Mutations in a minibinder against pyridoxamine 5'-phosphate oxidase

The target was pyridoxamine 5'-phosphate oxidase from Micromonospora.

Target sequence: MPGDRELLEEYVRAGRLMQLASVRADGSPMVGNLWYDPCFDPDLLRFVARHDHWRGGDGHQVGGHGAQGPGGGRVGGSIIAVPPDVRAGTVRGVTFTGTVRAVPQAAVPAAARAFLERWPGAEVAIDPDRLARHETPSRLYEVAVTEWVLFDERRFPNESQHVRAAARTA

Starting binder: SLFDELSPNVQILVKMYHDAAGITTPLDELTAEQMVDILENIDDSFVPSDLEDEIEDKIERFKRLAS

Backbone model:
Amino acid sequence: MPGDRELLEEYVRAGRLMQLASVRADGSPMVGNLWYDPCFDPDLLRFVARHDHWRGGDGHQVGGHGAQGPGGGRVGGSIIAVPPDVRAGTVRGVTFTGTVRAVPQAAVPAAARAFLERWPGAEVAIDPDRLARHETPSRLYEVAVTEWVLFDERRFPNESQHVRAAARTA
Amino acid sequence: SLFDELSPNVQILVKMYHDAAGITTPLDELTAEQMVDILENIDDSFVPSDLEDEIEDKIERFKRLAS
């Protein structure tokens, strides 16, 4: 039987889009649907988003805030593993909380190339060196996950499992 | 189809979202409303300057078709 950490990593690796919730400058909530590239130990979710733009806003939304910005860089989200036939009625996956920051500029080329290995179609939109040099409005961000909640309606009916994130030791 | 109106590079991004989101509607049957949702999610994530104008123009066109 796989343990909770093993299931967590399986479900996170199997997911394709995450729903990432954050707080705009005016205090209103927002949710993005984002491709992500997971890393474990430390537990990170990397994604590309525009620093200056979100549909319906002026670019204060996901990933631009750090500890000092609106919402203090705090985010929450979900990654759902849904079988191709949703009529089975089984939902499984994770929810999480964490903080978001821009990937440090020196690390961007390697992290962006890793992202493109997972999402090769994105190379029509992402050039790792242009991203690193801020030659586009997009930035590579990472969520440092602080807590996971694992759910699986078949394995843990009516119950969720809280899993401690493997934090960056800073 | 509305999909066929897109440039090849934007078609690649739409295919990527279509697959990742698990959308069951075939690409050539996507409605104007569905295409707006897809393109807006792409626009929030991956917009190099050379695709931005096309994506914004198509979002506006498809919103008019949907209204």

All structures and binding outcomes here were computed, and none was measured.

1. Ile42Pro/Leu51Val/Glu56Lys changed the binder's second and third helices. Ile42 grazed target Trp35, Leu51 grazed target Val124, and Glu56 had no lasting contact. The predicted effect was strongly negative, and the starting design remained the running best. No reliable binding mode emerged. Proline may have disrupted helix 2, though the mutations were not separated.

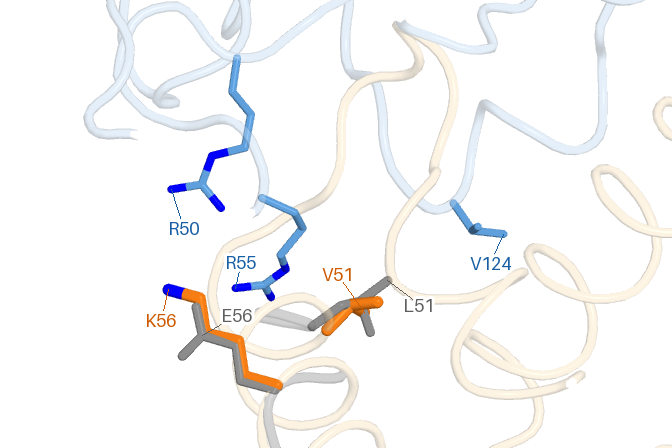
Leu51Val/Glu56Lys overlaid on the earlier pose near target Arg50, Arg55 and Val124, with old side chains gray, new ones orange and target residues blue. In every panel, a dashed line is a polar contact in that particular model; only those that persist from model to model count as bonds in the text.

2. Ser45Asp put a charge in helix 2, where the serine rested against target Trp35. This was expected to hurt badly and was dropped. The binder could no longer be placed with confidence, perhaps because a carboxylate is costly to strip of water beside an aromatic ring.

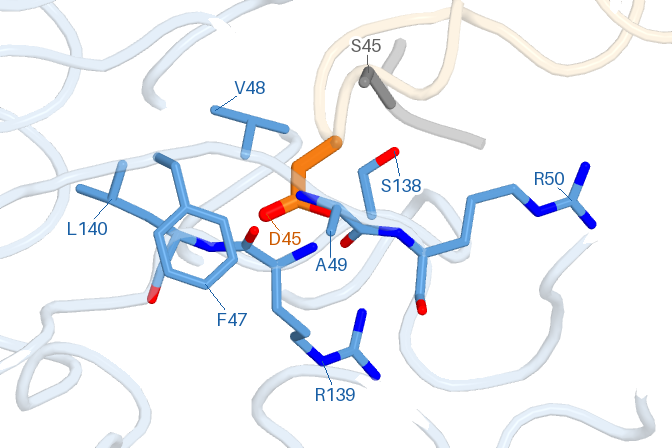
Ser45Asp overlaid on the earlier pose near target Val48, Ala49, Arg50 and Ser138.

3. Leu13Lys/Ala21Gly altered helix 1, where Leu13 lay against target Val124 and Ala125, and Ala21 brushed target Leu17. The pair greatly underperformed the running best in silico, giving no dependable complex. Lysine on a nonpolar patch and glycine loosening the helix were both plausible causes.

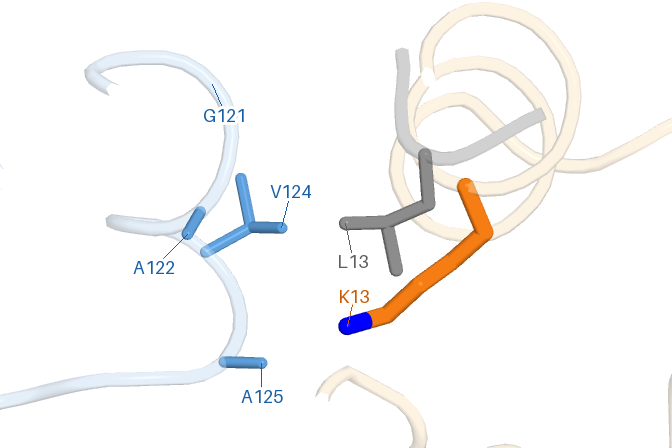
Leu13Lys beside target Gly121, Ala122, Val124 and Ala125.

4. Asp43Leu/Pro48Tyr replaced a helix 2 aspartate salt-bridged to target Arg50 and Arg55, and a loop proline touching target Ala125. The predicted effect was neutral, and neither was kept. Leucine still met target Arg55 and tyrosine met Ala125. Either the salt bridges were dispensable or the two mutations offset each other.

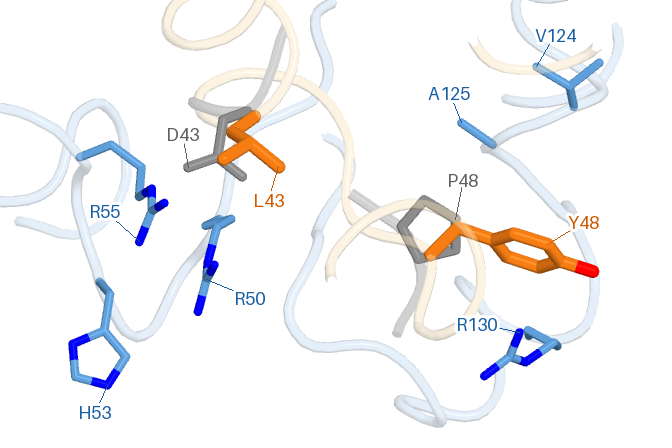
Asp43Leu/Pro48Tyr with target Arg50, Arg55, Ala125 and Arg130.

5. Pro48Asp changed only that loop proline beside target Ala125. It was expected to enhance affinity and became the running best. The aspartate kept that contact, reached target Thr136 and formed a salt bridge with target Arg130, while binder Leu51 settled against Ala125. The charge pair, which neither proline nor tyrosine could offer, probably explained the gain.

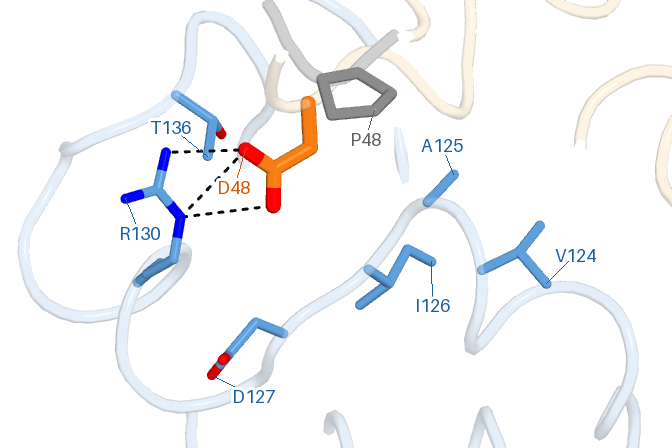
Pro48Asp with target Ala125, Arg130 and Thr136.

6. Ile42Tyr enlarged a helix 2 residue that only skimmed target Trp35. Predicted affinity fell sharply against the running best, and the model found no convincing placement. So light a contact did not explain this; the isoleucine may have supported the binder's own fold.

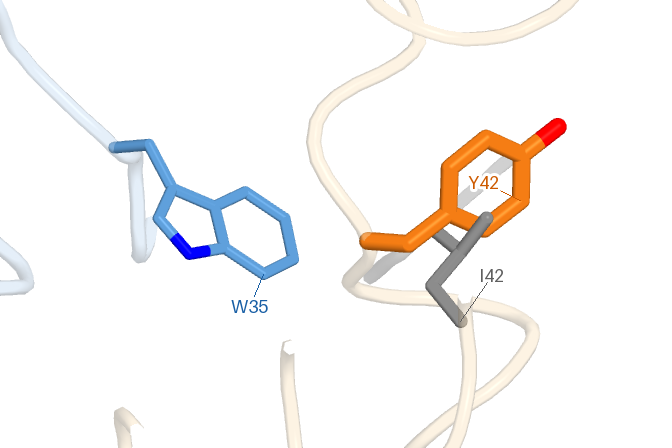
Ile42Tyr overlaid on the earlier pose beside target Trp35.

7. Asp44Trp replaced a helix 2 residue that shared a backbone-to-backbone hydrogen bond with target Arg50 and a salt bridge with target Arg55. It was expected to reduce affinity greatly and was discarded. The bound arrangement became uncertain. Tryptophan removed the charge, and its bulk may have pushed the backbones apart.

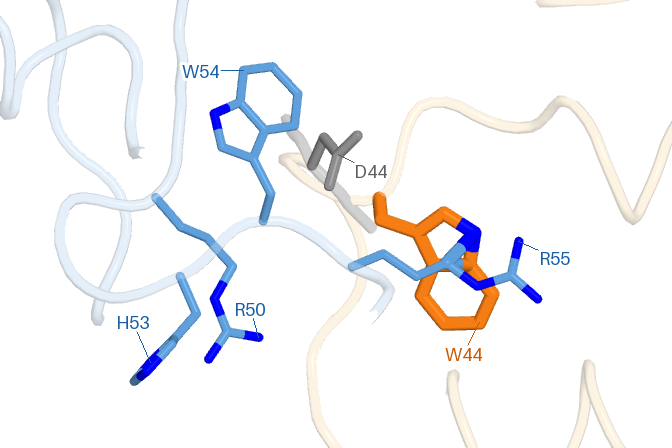
Asp44Trp among target Arg50, His53, Trp54 and Arg55.

8. Asp44Met/Glu52His removed two acids: Asp44, paired with target Arg55, and Glu52 in helix 3, paired with target Arg50. In silico the variant fell far below the running best and had no well-defined pose. Leaving these arginines with fewer opposite charges was a likely cause.

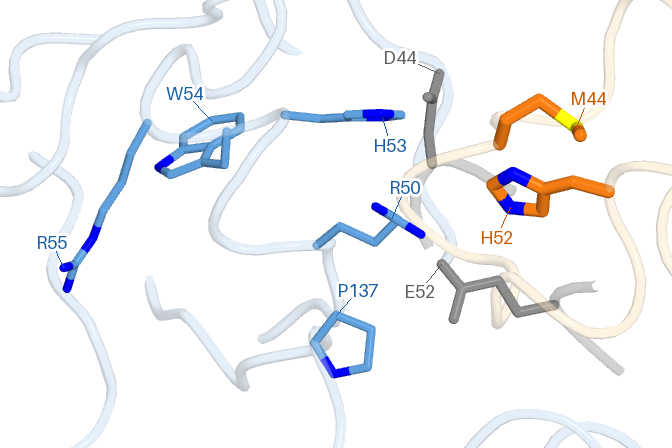
Asp44Met/Glu52His near target Arg50, Arg55 and Pro137.

9. Ser45Gln/Val47Ala/Glu52His spanned helix 2, the loop and helix 3. Ser45 lightly touched target Leu34, Trp35 and nearby strands. Val47 lay against target Arg50 and Pro137, its backbone bonded to Ser138, and binder Glu52 paired with Arg50. Predicted affinity was about unchanged, so the running best stayed. Glutamine packed against target Leu34 and Trp35 and hydrogen-bonded to the backbone of Trp35 and Val48. However, the alanine hardly reached target Arg50, which also lost its salt bridges to binder positions 43 and 52. Gains and losses may have cancelled.

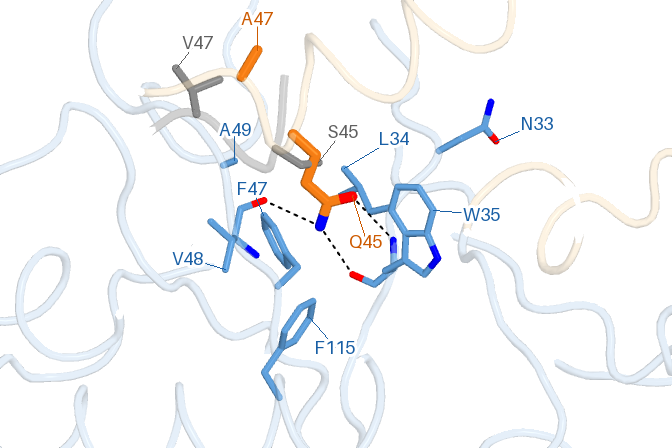
Ser45Gln/Val47Ala with target Leu34, Trp35 and Val48.

10. Leu13Met/Ala20Gln/Glu40Asp affected helices 1 and 2. Leu13 sat on target Val124 and Ala125, Ala20 on target Leu17 and Trp35, and Glu40 just reached target Arg55. The set was expected to hurt severely and was not kept. No trustworthy complex resulted. Glutamine may have been too large for the alanine's space, but the other mutations could have contributed.

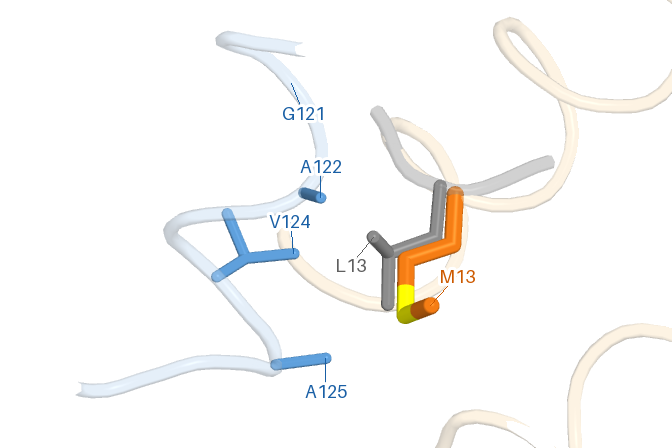
Leu13Met facing target Gly121, Ala122, Val124 and Ala125.

11. Asn9Lys/Ser45Gln/Phe46Val changed Asn9 in helix 1, which touched target Val124, along with the loosely engaged Ser45 and the loop residue Phe46. The phenylalanine nestled among target Trp35, Val48, Phe115, Ala122, Ala125 and Ile126. This variant outperformed the running best in silico, and all three mutations were carried forward. Lysine stayed on target Val124, and valine retained Trp35, Val48 and Ile126. Glutamine hydrogen-bonded to the backbone of target Asn33 and Trp35, while its own backbone bonded to target Ser138. Those bonds plausibly helped, now with binder Val47 and Glu52 intact, though no single mutation could be credited.

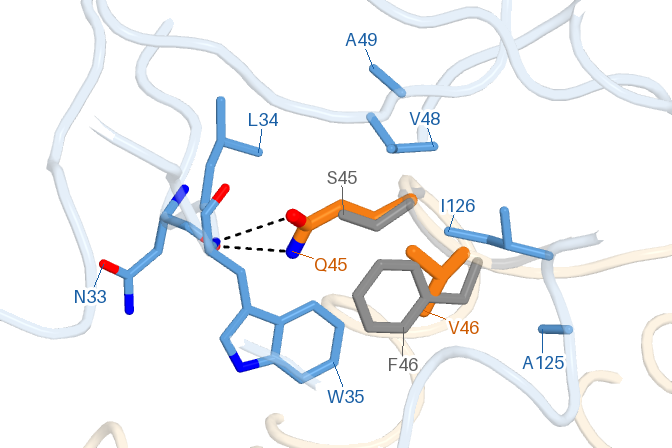
Ser45Gln/Phe46Val with target Asn33, Trp35, Val48 and Ile126.

12. Thr24Gln altered a loop residue with no persistent target contact. It was expected to make little difference and was set aside. Glutamine found no stable partner either, consistent with a position outside the interface.

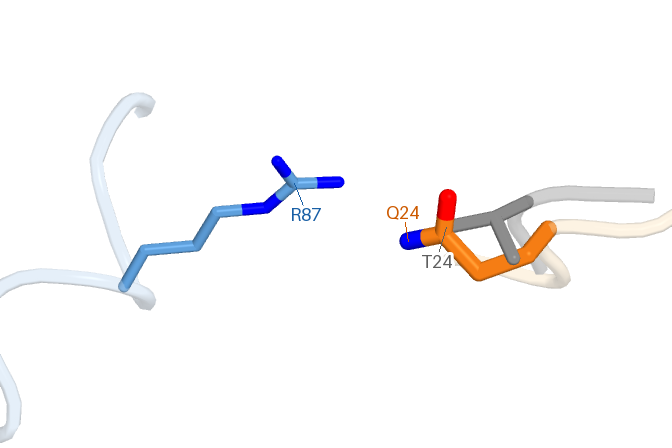
Thr24Gln with target Arg87.

13. Thr24Gln/Asp44Met/Glu52His combined that loop mutation with removal of two acids. Asp44 engaged target Arg50, Trp54 and Arg55, and Glu52 paired with target Arg50. The predicted effect was heavily negative, leaving the running best in place, and no clear binding mode remained. Because Thr24Gln was neutral alone and Glu52His was tolerated within trial 9, Asp44Met was the main suspect.

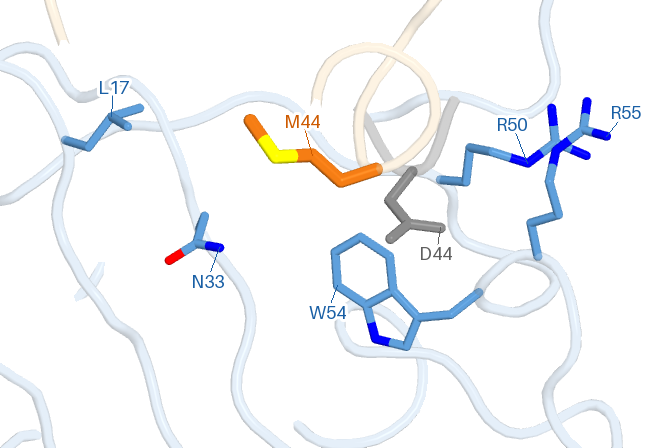
Asp44Met near target Arg50, Trp54 and Arg55.

14. Leu13Ile/Leu51Arg changed leucines in helices 1 and 3 that both contacted target Val124, with Leu51 also covering target Ala125. The pair was expected to reduce affinity and was dropped. Isoleucine kept its contact, whereas arginine lost Ala125 and only grazed Val124. Poorer nonpolar coverage of this target helix was a likely reason.

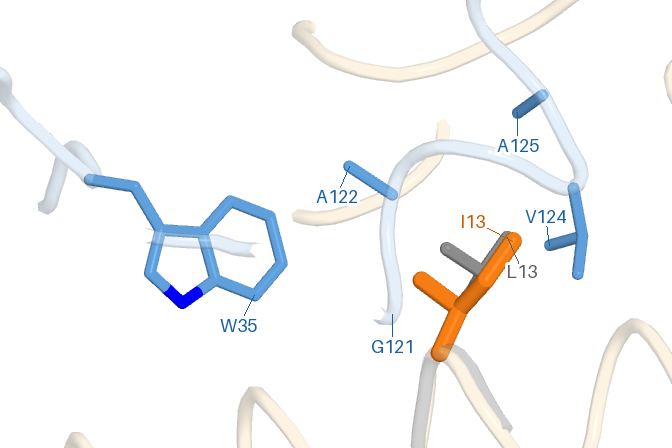
Leu13Ile with target Trp35, Val124 and Ala125.

15. Lys9Ile put a branched nonpolar residue where lysine leaned on target Val124. It underperformed the running best by a wide margin in silico, with no secure pose. The contacts offered little explanation, though isoleucine generally suits helices less well than lysine does.

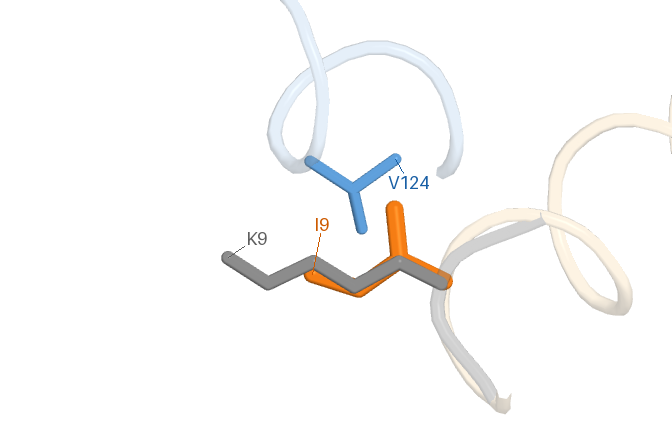
Lys9Ile overlaid on the earlier pose beside target Val124.

16. Lys9Trp placed a large aromatic at the same contact with target Val124. It was expected to hurt greatly, so lysine stayed. The complex was again unresolved. With asparagine and lysine accepted but two hydrophobic residues disfavored, this position may have needed a polar end facing water.

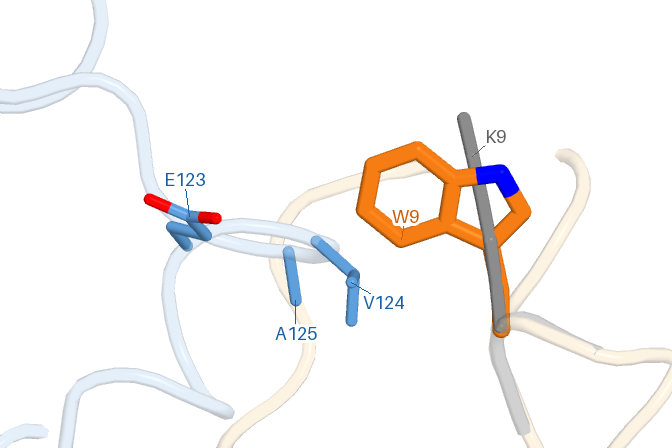
Lys9Trp overlaid on the earlier pose near target Glu123, Val124 and Ala125.

17. Ala20Ser/Thr24Gln changed the helix 1 alanine, then touching target Leu17 and Trp119, and the unengaged loop threonine. The predicted effect was positive, and both mutations entered the running best. Serine fitted against target Arg16 and Leu17 and hydrogen-bonded to Trp35, while binder Gln24 stayed free. Binder Glu56 gained a salt bridge to target Arg55, and binder Asp44 lost its bond to that arginine's backbone. Since Thr24Gln alone was neutral, the small serine hydroxyl probably supplied the benefit.

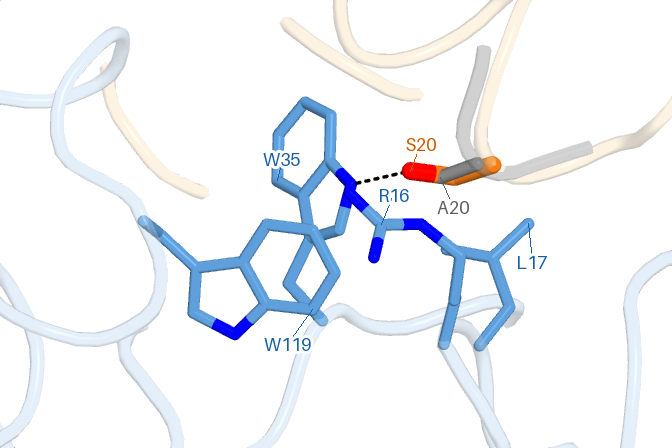
Ala20Ser with target Arg16, Leu17, Trp35 and Trp119.

18. Tyr17His/Asn41Ile/Val46Arg altered helix 1, helix 2 and the following loop. Tyr17 covered target Leu17 and Trp35, Asn41 bonded to the backbone of target Asn33, and Val46 contacted target Trp35, Val48, Ala125 and Ile126. A large loss of affinity was predicted, and none was kept. There was no credible pose. Arginine in a hydrophobic pocket was a likely problem, although lost packing or hydrogen bonding at the other positions could also have mattered.

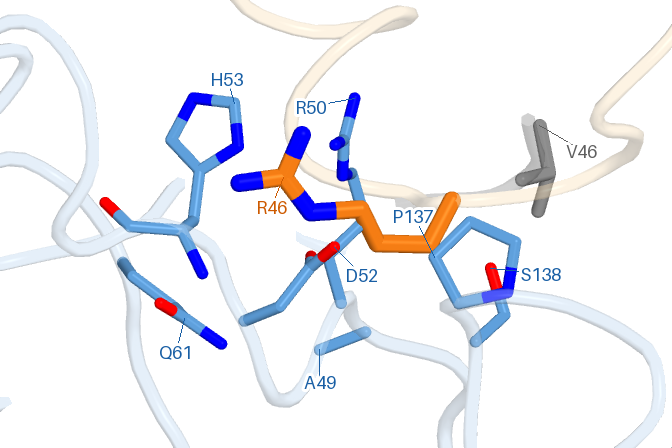
Val46Arg overlaid on the earlier pose near target Ala49, Arg50, Pro137 and Ser138.

19. Gln45Asp replaced the glutamine that lay along target Leu34 and Trp35 and bonded to the backbone of Asn33 and Trp35. It was expected to reduce affinity sharply and was rejected. As in trial 2, the binder had no reliable placement. Aspartate is shorter and cannot donate side-chain hydrogen bonds, and since the small serine was tolerated, its charge was the likelier problem.

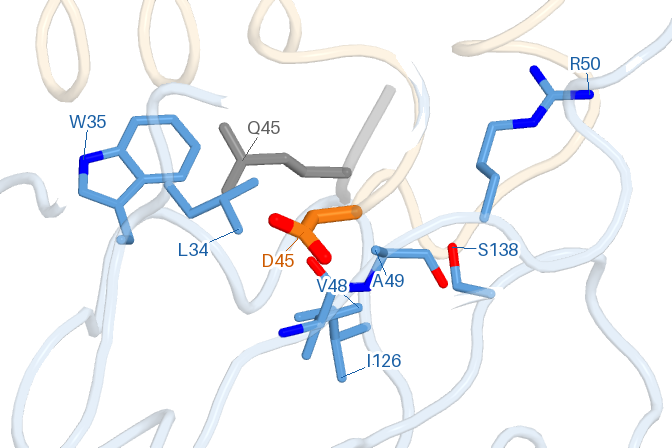
Gln45Asp overlaid on the earlier pose near target Leu34, Trp35, Val48 and Ser138.

The overall best design came from trial 17. It carried Asn9Lys/Ala20Ser/Thr24Gln/Ser45Gln/Phe46Val/Pro48Asp and far outperformed the start in silico, with a confidently predicted interface.

Final binder: SLFDELSPKVQILVKMYHDSAGIQTPLDELTAEQMVDILENIDDQVVDSDLEDEIEDKIERFKRLAS

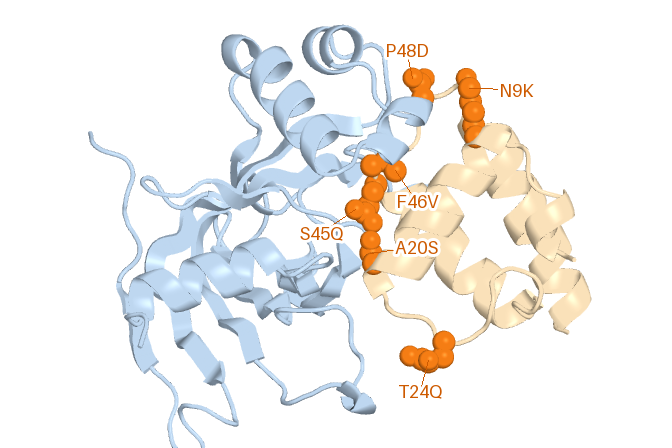
The final complex, with the target pale blue, the binder pale orange and side chains that differ from the start as orange spheres.

The predictions favored a nonpolar center. Binder Met16, Tyr17 and Val46 surrounded target Trp35, while binder Ile12, Leu13 and Leu51 covered the target helix around Val124. Position 46 accepted phenylalanine or valine. Nearby, neutral hydrogen-bonding residues were favored on the binder: a small serine at 20 for target Trp35, and Asn41 and Gln45 for the target backbone. Around this center, the favored design matched acids to arginines, with binder Asp19 at target Arg16, binder Asp48 at target Arg130, and binder Asp43, Asp44, Glu52 and Glu56 around target Arg50 and Arg55. Asp44 appeared less replaceable than Asp43 or Glu52.

The predictions argued against aspartate at binder position 45, tryptophan or probably methionine at 44, tyrosine at 42, and isoleucine or tryptophan at 9. They also disfavored positive charges at the nonpolar positions 13, 46 and 51, although that evidence came only from combined mutations.